Substitutions in a nanobody against molt-inhibiting hormone

The target is molt-inhibiting hormone from Astacidea: MVNQVAQCFTVRRVWLVVVVGLLVHQTTARYVFEECPGVMGNRALHGKVTRVCEDCYNVFRDTDVLAGCRKGCFSSEMFKLCLLAMERVEEFPDFKRWIGILNAGR

The starting nanobody, numbered sequentially along its chain, is: QWQLVESGGGLVQAGGSLRLSCTASGFTFSDATMGWYRQTAGNEREWVAFILTDGRTLYADSVKGRFTISRDNAKNTVYLQMNSLKPEDTAVYYCAALDNDEWPPSWGQGTPVTVSS

Computed backbone of the complex, before any changes:
Amino acid sequence: MVNQVAQCFTVRRVWLVVVVGLLVHQTTARYVFEECPGVMGNRALHGKVTRVCEDCYNVFRDTDVLAGCRKGCFSSEMFKLCLLAMERVEEFPDFKRWIGILNAGR
Amino acid sequence: QWQLVESGGGLVQAGGSLRLSCTASGFTFSDATMGWYRQTAGNEREWVAFILTDGRTLYADSVKGRFTISRDNAKNTVYLQMNSLKPEDTAVYYCAALDNDEWPPSWGQGTPVTVSS
């Protein structure tokens, strides 16, 4: 009886840790593990797109904006919106090409 | 391919309110980020508000707390409720639509708003 109750609390705590860990991992993956298969030899391009998202964060002060901007190796609705909000509309053709390179044409 | 028609502009006293509307056709409205821009005479267009496909909203600092953007996907319409209007809000207001396949954003014809002191 006591072991079954203790196991139930332990399983629930493991589930909460897994759920929190998955949420943190998804957020971290958007910042740290955002996979850009074309980044090797193109670190300067990666720096340029990363700077857009950092500047966008400074405009909105919203971590979900930053995470959304980086999503899909910067091929996101939010990345385009960041350029619009920063009044950098004319720069997007270059960024679209660079994002394509960073995504290895995917 | 996109058509955007703004309405609701006019003359209003400072401190007053207006509600702008923009009706869209020629694309899948629910798949587009919608927004409002404004342009004063002799200046570049500046963004005012955006509403994303998931309903999340973003505002320029100059209008935050006074303006509210909303969308009705069933009517293919985006709204801008403008409260506590100031003379500095005098501009031509443009509806904008952004989807994954198009850049720069599509624009409407604009609706003039004049806020008198």

All structures and effects on binding described here come from a model, and none has been measured.

The first step puts lysine in place of the binder's Thr53 and isoleucine in place of Leu58, both in CDR2. Thr53 hydrogen-bonds to the target's Glu77 through both backbone and side chain, while Leu58 rests on target Phe60 and Met78. The variant is predicted to bind more weakly, so the starting design remains the parent, the best design so far. Lys53 trades the hydrogen bonds for a salt bridge to Glu77, and Ile58 loses Met78. An opposite charge may be poor compensation for a close fit, though either substitution could be responsible.

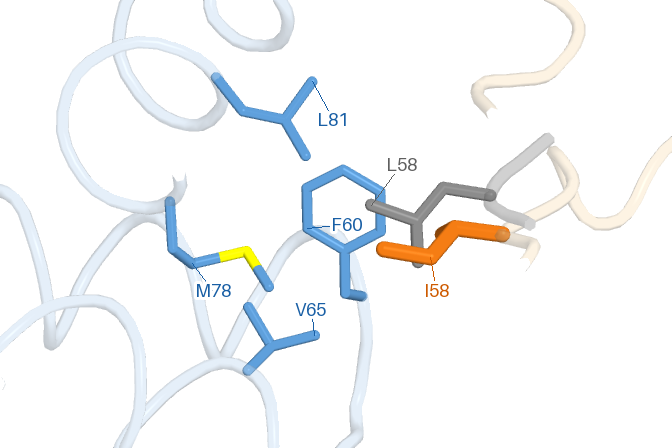
Isoleucine in place of Leu58 near target Phe60, Val65, Met78 and Leu81, with the old side chain gray, the new one orange and target residues blue. In every panel, a dashed line is a polar contact in that particular model; the discussion ignores those that don't recur across predictions.

Next come methionine in place of Phe50 in CDR2 and tyrosine in place of Asp99 in CDR3. Phe50 lies against target Leu81 and Leu84, and the Asp99 backbone hydrogen-bonds to target Lys80. Predicted binding is reduced, and neither is kept. Met50 reaches both leucines and target Ala85, but Tyr99 finds no lasting contact. The cost may come from the lost backbone bond, or from exchanging a rigid ring for a flexible chain.

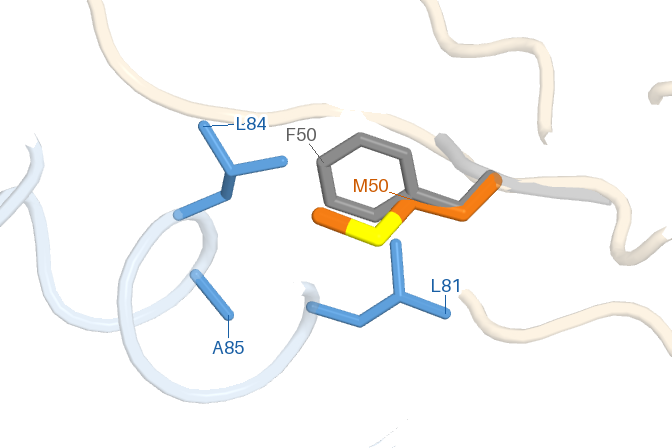
Methionine in place of Phe50, beside target Leu81, Leu84 and Ala85.

The third step tries leucine in place of Trp103 and serine in place of Pro104, in CDR3. Trp103 contacts target Lys80, Leu84, Val89 and Phe92 and hydrogen-bonds to the backbone of Val89, a residue that Pro104 only grazes. The modelled interaction gets stronger, and this variant becomes the parent. Leu103 gives up the hydrogen bond but keeps the packing and adds target Leu83, while Ser104 has no stable partner. Leucine may fit this hydrophobic patch well, or removing proline may let the loop settle.

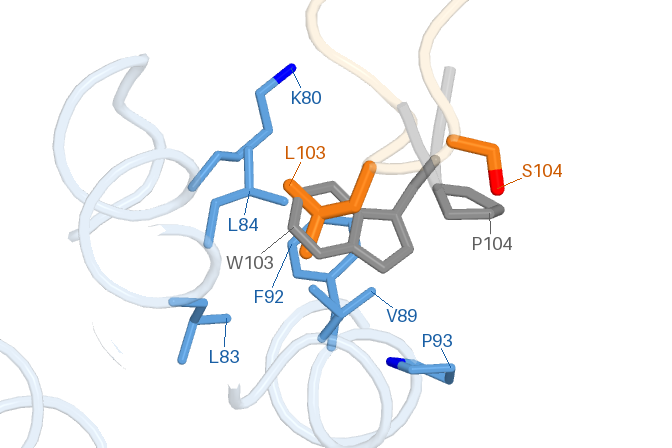
Leucine in place of Trp103 and serine in place of Pro104, with target Lys80, Leu83, Leu84, Val89 and Phe92.

This parent receives tryptophan in place of Leu52 in CDR2 and tyrosine in place of Asp101 in CDR3. Leu52 sits against target Glu77 and Leu81, and the Asp101 backbone bonds to target Lys96. Predicted binding is sharply reduced, and the pair is dropped. The model cannot place this variant reliably, so there are no contacts to interpret. One possibility is that tryptophan is too large for the space leucine fills.

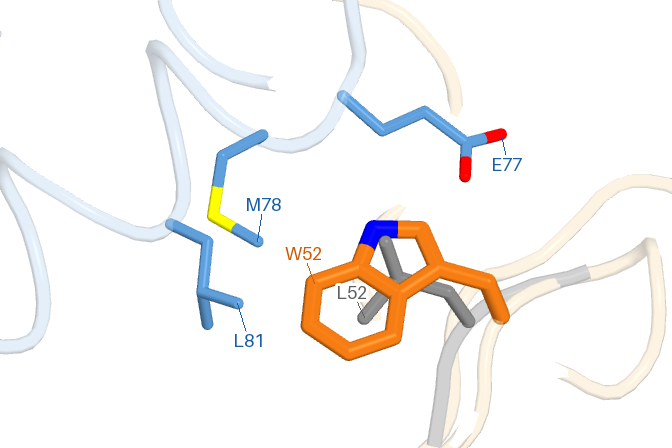
Tryptophan in place of Leu52, with target Glu77, Met78 and Leu81.

The fifth step puts glutamine in place of Thr53, the partner of target Glu77, and glutamate in place of Asn100 in CDR3, whose backbone bonds to target Lys80. The modelled interaction gets weaker, and the parent stays. Gln53 makes no persistent contact, and Glu100 brings a negative charge close to Glu77. Lost hydrogen bonds and charge repulsion could both contribute.

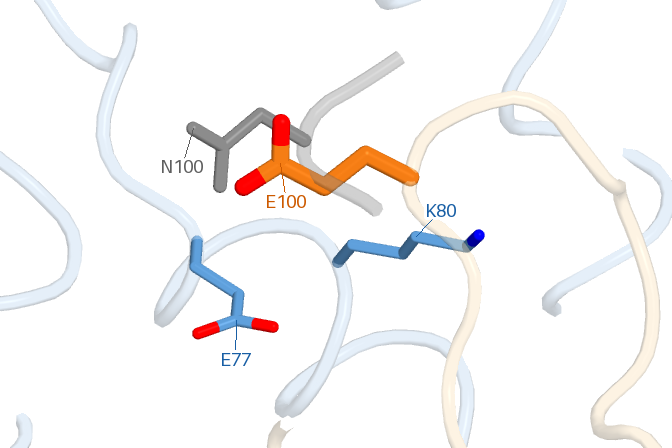
Glutamate in place of Asn100, near target Glu77 and Lys80.

A single substitution follows: tyrosine in place of Leu58, which in this parent touches target Phe60, Met78 and Leu81. Predicted binding is essentially unchanged, so leucine is retained. Tyr58 keeps those neighbours and adds target Val65. The site seems to have room for a ring, but touching more residues does not necessarily bring a gain.

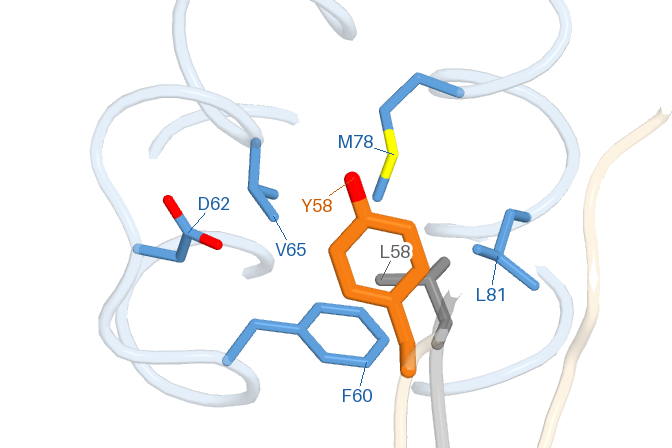
Tyrosine in place of Leu58, among target Phe60, Asp62, Val65, Met78 and Leu81.

The seventh step combines tyrosine in place of Arg56 in CDR2 with tryptophan in place of Leu103. Arg56 hydrogen-bonds to the backbone of target Asp64, and Leu103 contacts target Lys80, Leu83, Leu84, Val89 and Phe92. The variant is predicted to bind much more tightly, and both substitutions are carried forward. Tyr56 hydrogen-bonds to target Asp62 and leans on Met78. Trp103, now next to Ser104, sits differently than at the start, against target Lys80, Phe92, Phe95 and Lys96. The binder's framework Tyr37 also gains a bond to the backbone of target Leu84. The broader rearrangement may explain the gain, which cannot be assigned to either substitution alone.

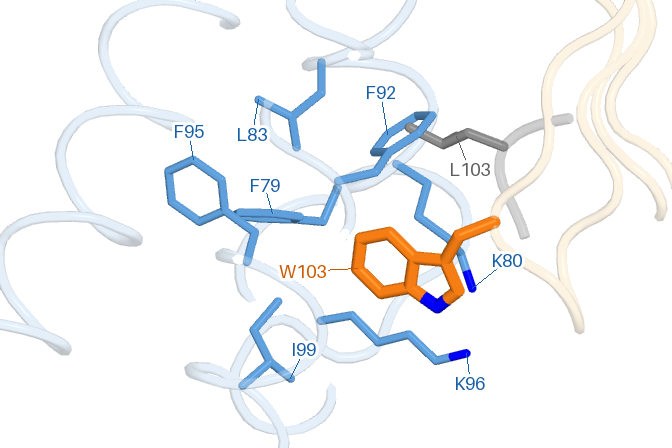
Tryptophan in place of Leu103, with target Phe79, Lys80, Phe92, Phe95, Lys96 and Ile99.

The next variant has tyrosine in place of Phe50 and asparagine in place of Leu58. Phe50 now touches target Phe60, Leu81, Leu84 and Ala85, and Leu58 touches target Phe60 and Val65. The modelled interaction gets far weaker, and both are discarded. Tyr50 shifts toward target Met78 and away from Leu84 and Ala85, Asn58 exchanges its packing for a hydrogen bond to target Asp62, and the binder's Tyr37 loses its bond. Polar groups are costly to bury, which probably matters on this oily surface.

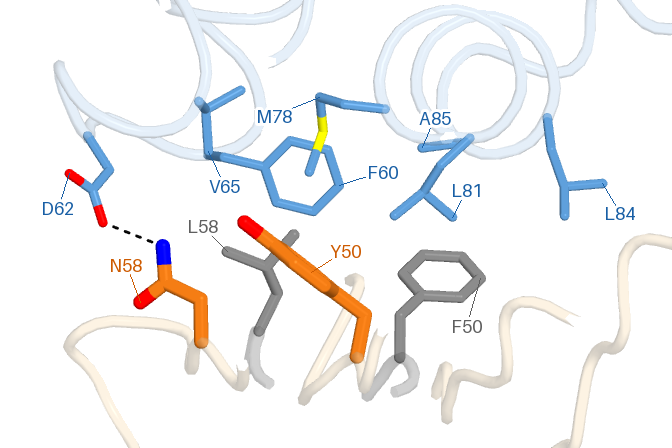
Tyrosine in place of Phe50 and asparagine in place of Leu58, with target Phe60, Asp62, Met78, Leu81 and Leu84.

The ninth step places tryptophan at Tyr56 and threonine at Trp103. The tyrosine contacts target Asp62 and Met78, and the old tryptophan spans target Lys80, Phe92, Phe95 and Lys96. Predicted binding is greatly reduced, leaving the parent as it is. Trp56 lies on target Asp64 and Met78 without the hydrogen bond, and Thr103 reaches only target Pro93. Threonine probably cannot fill the space an indole ring leaves, although the change at 56 may share the cost.

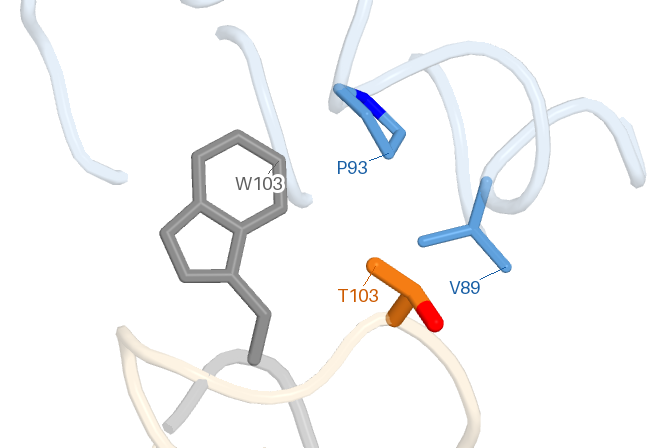
Threonine in place of Trp103 near target Val89 and Pro93, with the old binder laid onto the new pose.

Then comes alanine in place of Pro105, a CDR3 residue resting on target Val89 and Phe92. Predicted binding is improved, and Ala105 joins the parent. Alanine itself only brushes target Leu84, Val89 and Phe92, but the binder's Leu98 gains contact with target Leu81, and framework Trp107 with target Leu84. A smaller, less constrained residue apparently lets its neighbours settle onto the helix.

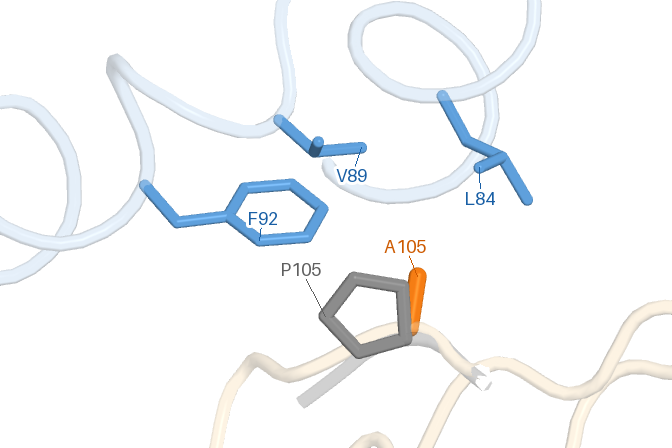
Alanine in place of Pro105, beside target Leu84, Val89 and Phe92.

The eleventh step uses serine in place of Thr53, which bonds to and packs against target Glu77, and arginine in place of Tyr56, which meets target Asp62 and Met78. The modelled interaction is about as strong as before, and the parent is kept. Ser53 preserves the hydrogen bonds, suggesting that a small hydroxyl side chain is what counts there. Arg56 forms a salt bridge with Asp62 and touches target Asp64, plausibly making up for the tyrosine.

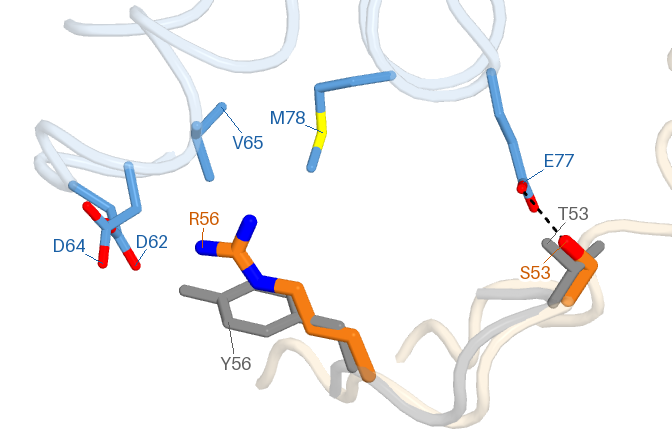
Arginine in place of Tyr56 and serine in place of Thr53, with target Asp62, Asp64, Glu77 and Met78.

Aspartate now goes in place of both Leu58 and Leu98. Leu58 covers target Phe60 and Val65, while Leu98 in CDR3 nestles among target Lys80, Leu81, Leu84 and Phe92. This variant is predicted to bind far more weakly and is set aside. Asp58 lands near the like charge of target Asp62. Asp98 still touches Lys80 and gains a hydrogen bond to the Leu81 backbone, but loses the rest of its packing. New polar contacts seem unable to repay the cost of putting charges on hydrophobic surfaces.

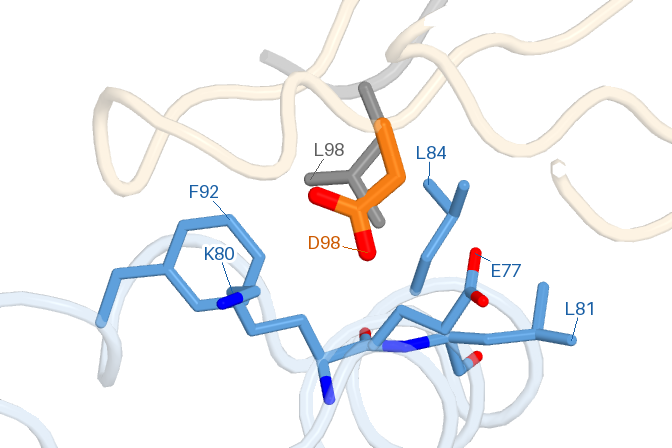
Aspartate in place of Leu98, among target Glu77, Lys80, Leu81, Leu84 and Phe92.

The thirteenth step is alanine in place of Ser104, which lightly touches target Phe92. Predicted binding is about the same, and serine stays. Ala104 makes the same faint contact, so the serine hydroxyl appears to contribute little.

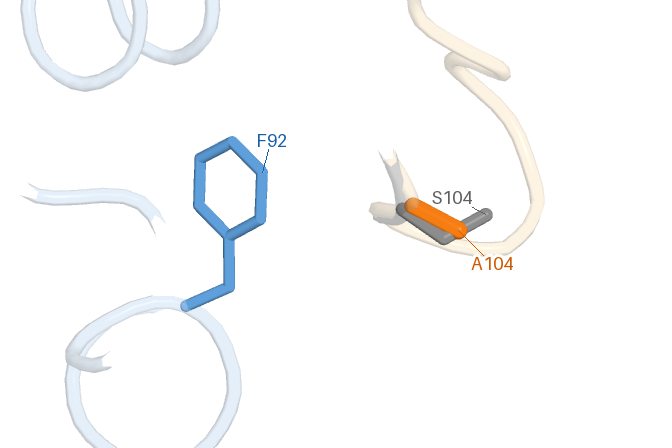
Alanine in place of Ser104, next to target Phe92.

Arginine in place of Tyr56 is then paired with serine in place of Asp101. Tyr56 engages target Asp62 and Met78, whereas Asp101 now only skims target Lys96. The modelled interaction holds roughly level, and the parent is unchanged. Ser101 remains peripheral, and this time Arg56 merely grazes Met78. A new salt bridge between framework Arg45 and target Glu87 may compensate. Both returns to arginine suggest that this parent does not depend on tyrosine at 56.

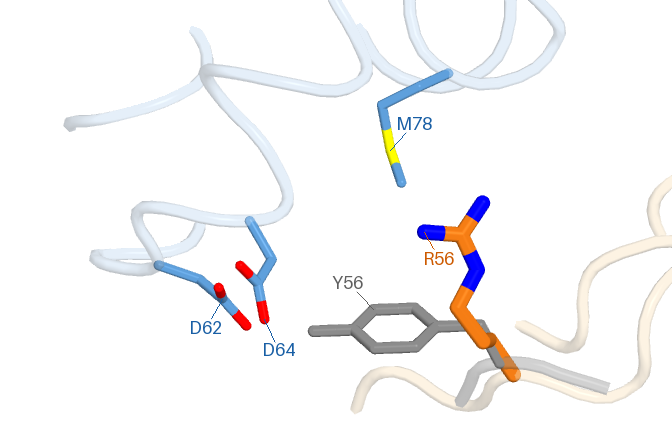
Arginine in place of Tyr56, near target Asp62, Asp64 and Met78.

The fifteenth step puts lysine in place of Thr33 in CDR1 and asparagine in place of Leu98. Thr33 hydrogen-bonds to target Glu77 and touches Leu81, and Leu98 contacts target Lys80, Leu81, Leu84 and Phe92. Predicted binding is much reduced, so neither is adopted. Lys33 lies along Glu77 and Leu81 with no hydrogen bond or salt bridge, and Asn98 hardly reaches the target. As with aspartate, a polar residue at 98 probably leaves the hydrophobic patch poorly filled, though lysine may add to the loss.

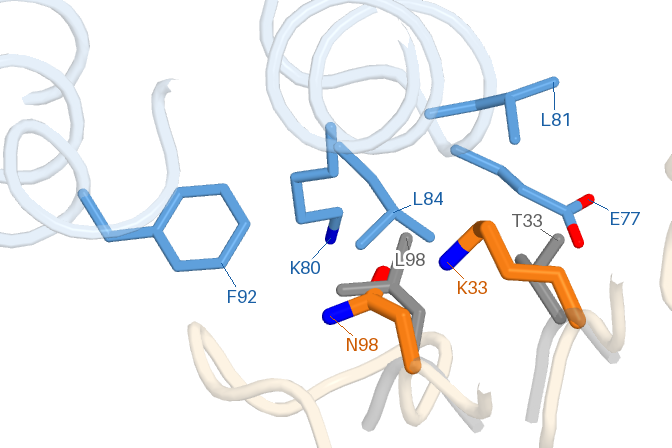
Asparagine in place of Leu98 and lysine in place of Thr33, with target Glu77, Lys80, Leu81, Leu84 and Phe92.

Another variant carries valine in place of Phe50 and phenylalanine in place of Tyr56. Phe50 spans target Phe60, Leu81, Leu84 and Ala85, and Tyr56 bonds to target Asp62 while resting on Met78. It is predicted to bind more weakly and is not taken forward. Val50 reaches only Leu81, and Phe56 keeps Met78 but lacks the hydroxyl for Asp62. Valine may simply be too short, a likelier cause given that the Asp62 bond was dispensable in the fourteenth step.

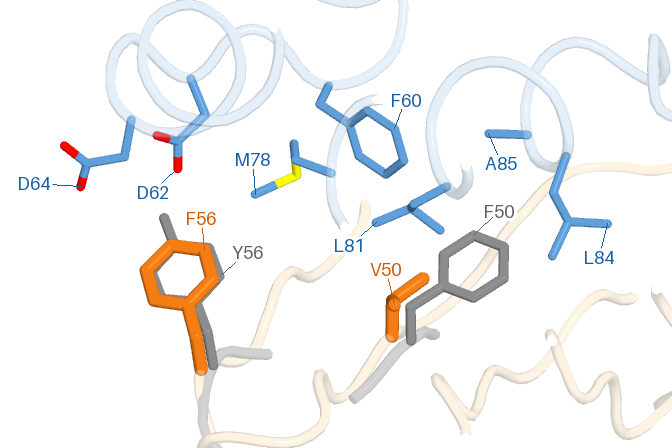
Valine in place of Phe50 and phenylalanine in place of Tyr56, with target Phe60, Asp62, Met78, Leu81 and Leu84.

The seventeenth step brings phenylalanine in place of Leu58, which contacts target Phe60 and Val65, and tyrosine in place of Glu102 in CDR3, which just reaches target Lys96. Predicted binding is effectively unchanged, and the parent stands. Phe58 extends to target Met78 and Leu81, while Tyr102 stays at the margin. The binder's Leu52 loses Met78, so the ring may redistribute packing more than add to it.

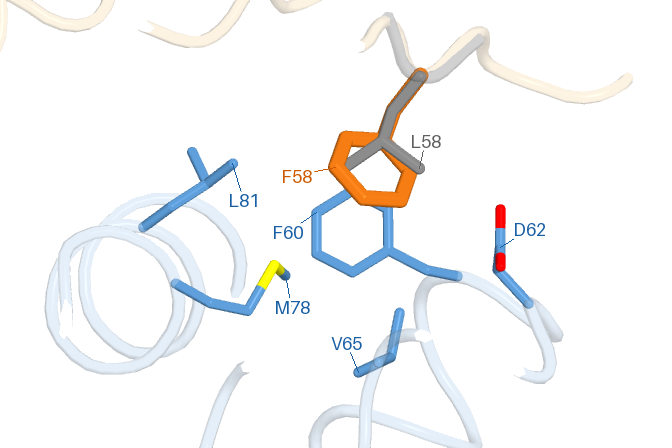
Phenylalanine in place of Leu58, among target Phe60, Asp62, Val65, Met78 and Leu81.

The best design overall is the parent from the tenth step, which is predicted to bind much more tightly than the start. It has tyrosine in place of Arg56, serine in place of Pro104 and alanine in place of Pro105: QWQLVESGGGLVQAGGSLRLSCTASGFTFSDATMGWYRQTAGNEREWVAFILTDGYTLYADSVKGRFTISRDNAKNTVYLQMNSLKPEDTAVYYCAALDNDEWSASWGQGTPVTVSS

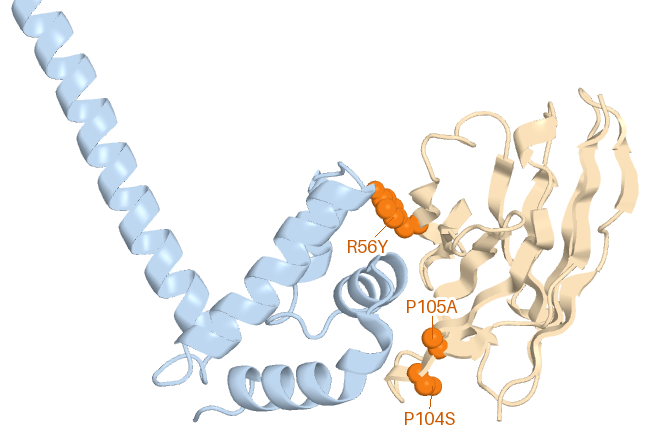
The whole final complex, with the target pale blue, the binder pale orange and the side chains that differ from the start as orange spheres.

The predictions favor a binder that covers the target's hydrophobic helical surface, around Phe60, Met78, Leu81, Leu84 and Phe92, with nonpolar side chains of fitting size. On the binder, that means phenylalanine at 50, leucine at 52 and 98, and leucine or an aromatic ring at 58, supported by framework Tyr37, Trp47 and Trp107. Position 103 suits a large hydrophobic residue, with tryptophan in the best design reaching target Phe79, Phe92, Phe95 and Ile99. Nearby, alanine is preferred to proline at 105, and serine or alanine serves at 104.

At the polar edge, the predictions favor small hydroxyl side chains facing target Glu77: threonine at binder position 33, and threonine or serine at 53. Position 56, near target Asp62, accepts tyrosine or arginine, and positions 101 and 102 tolerate some change. The things to avoid are inferred from paired substitutions and so are less certain individually: long side chains at 33 and 53, tryptophan at 52, smaller, more flexible or more polar residues at 50, short polar residues at 58, 98 and 103, and negative charges beside the target's Asp62 or Glu77.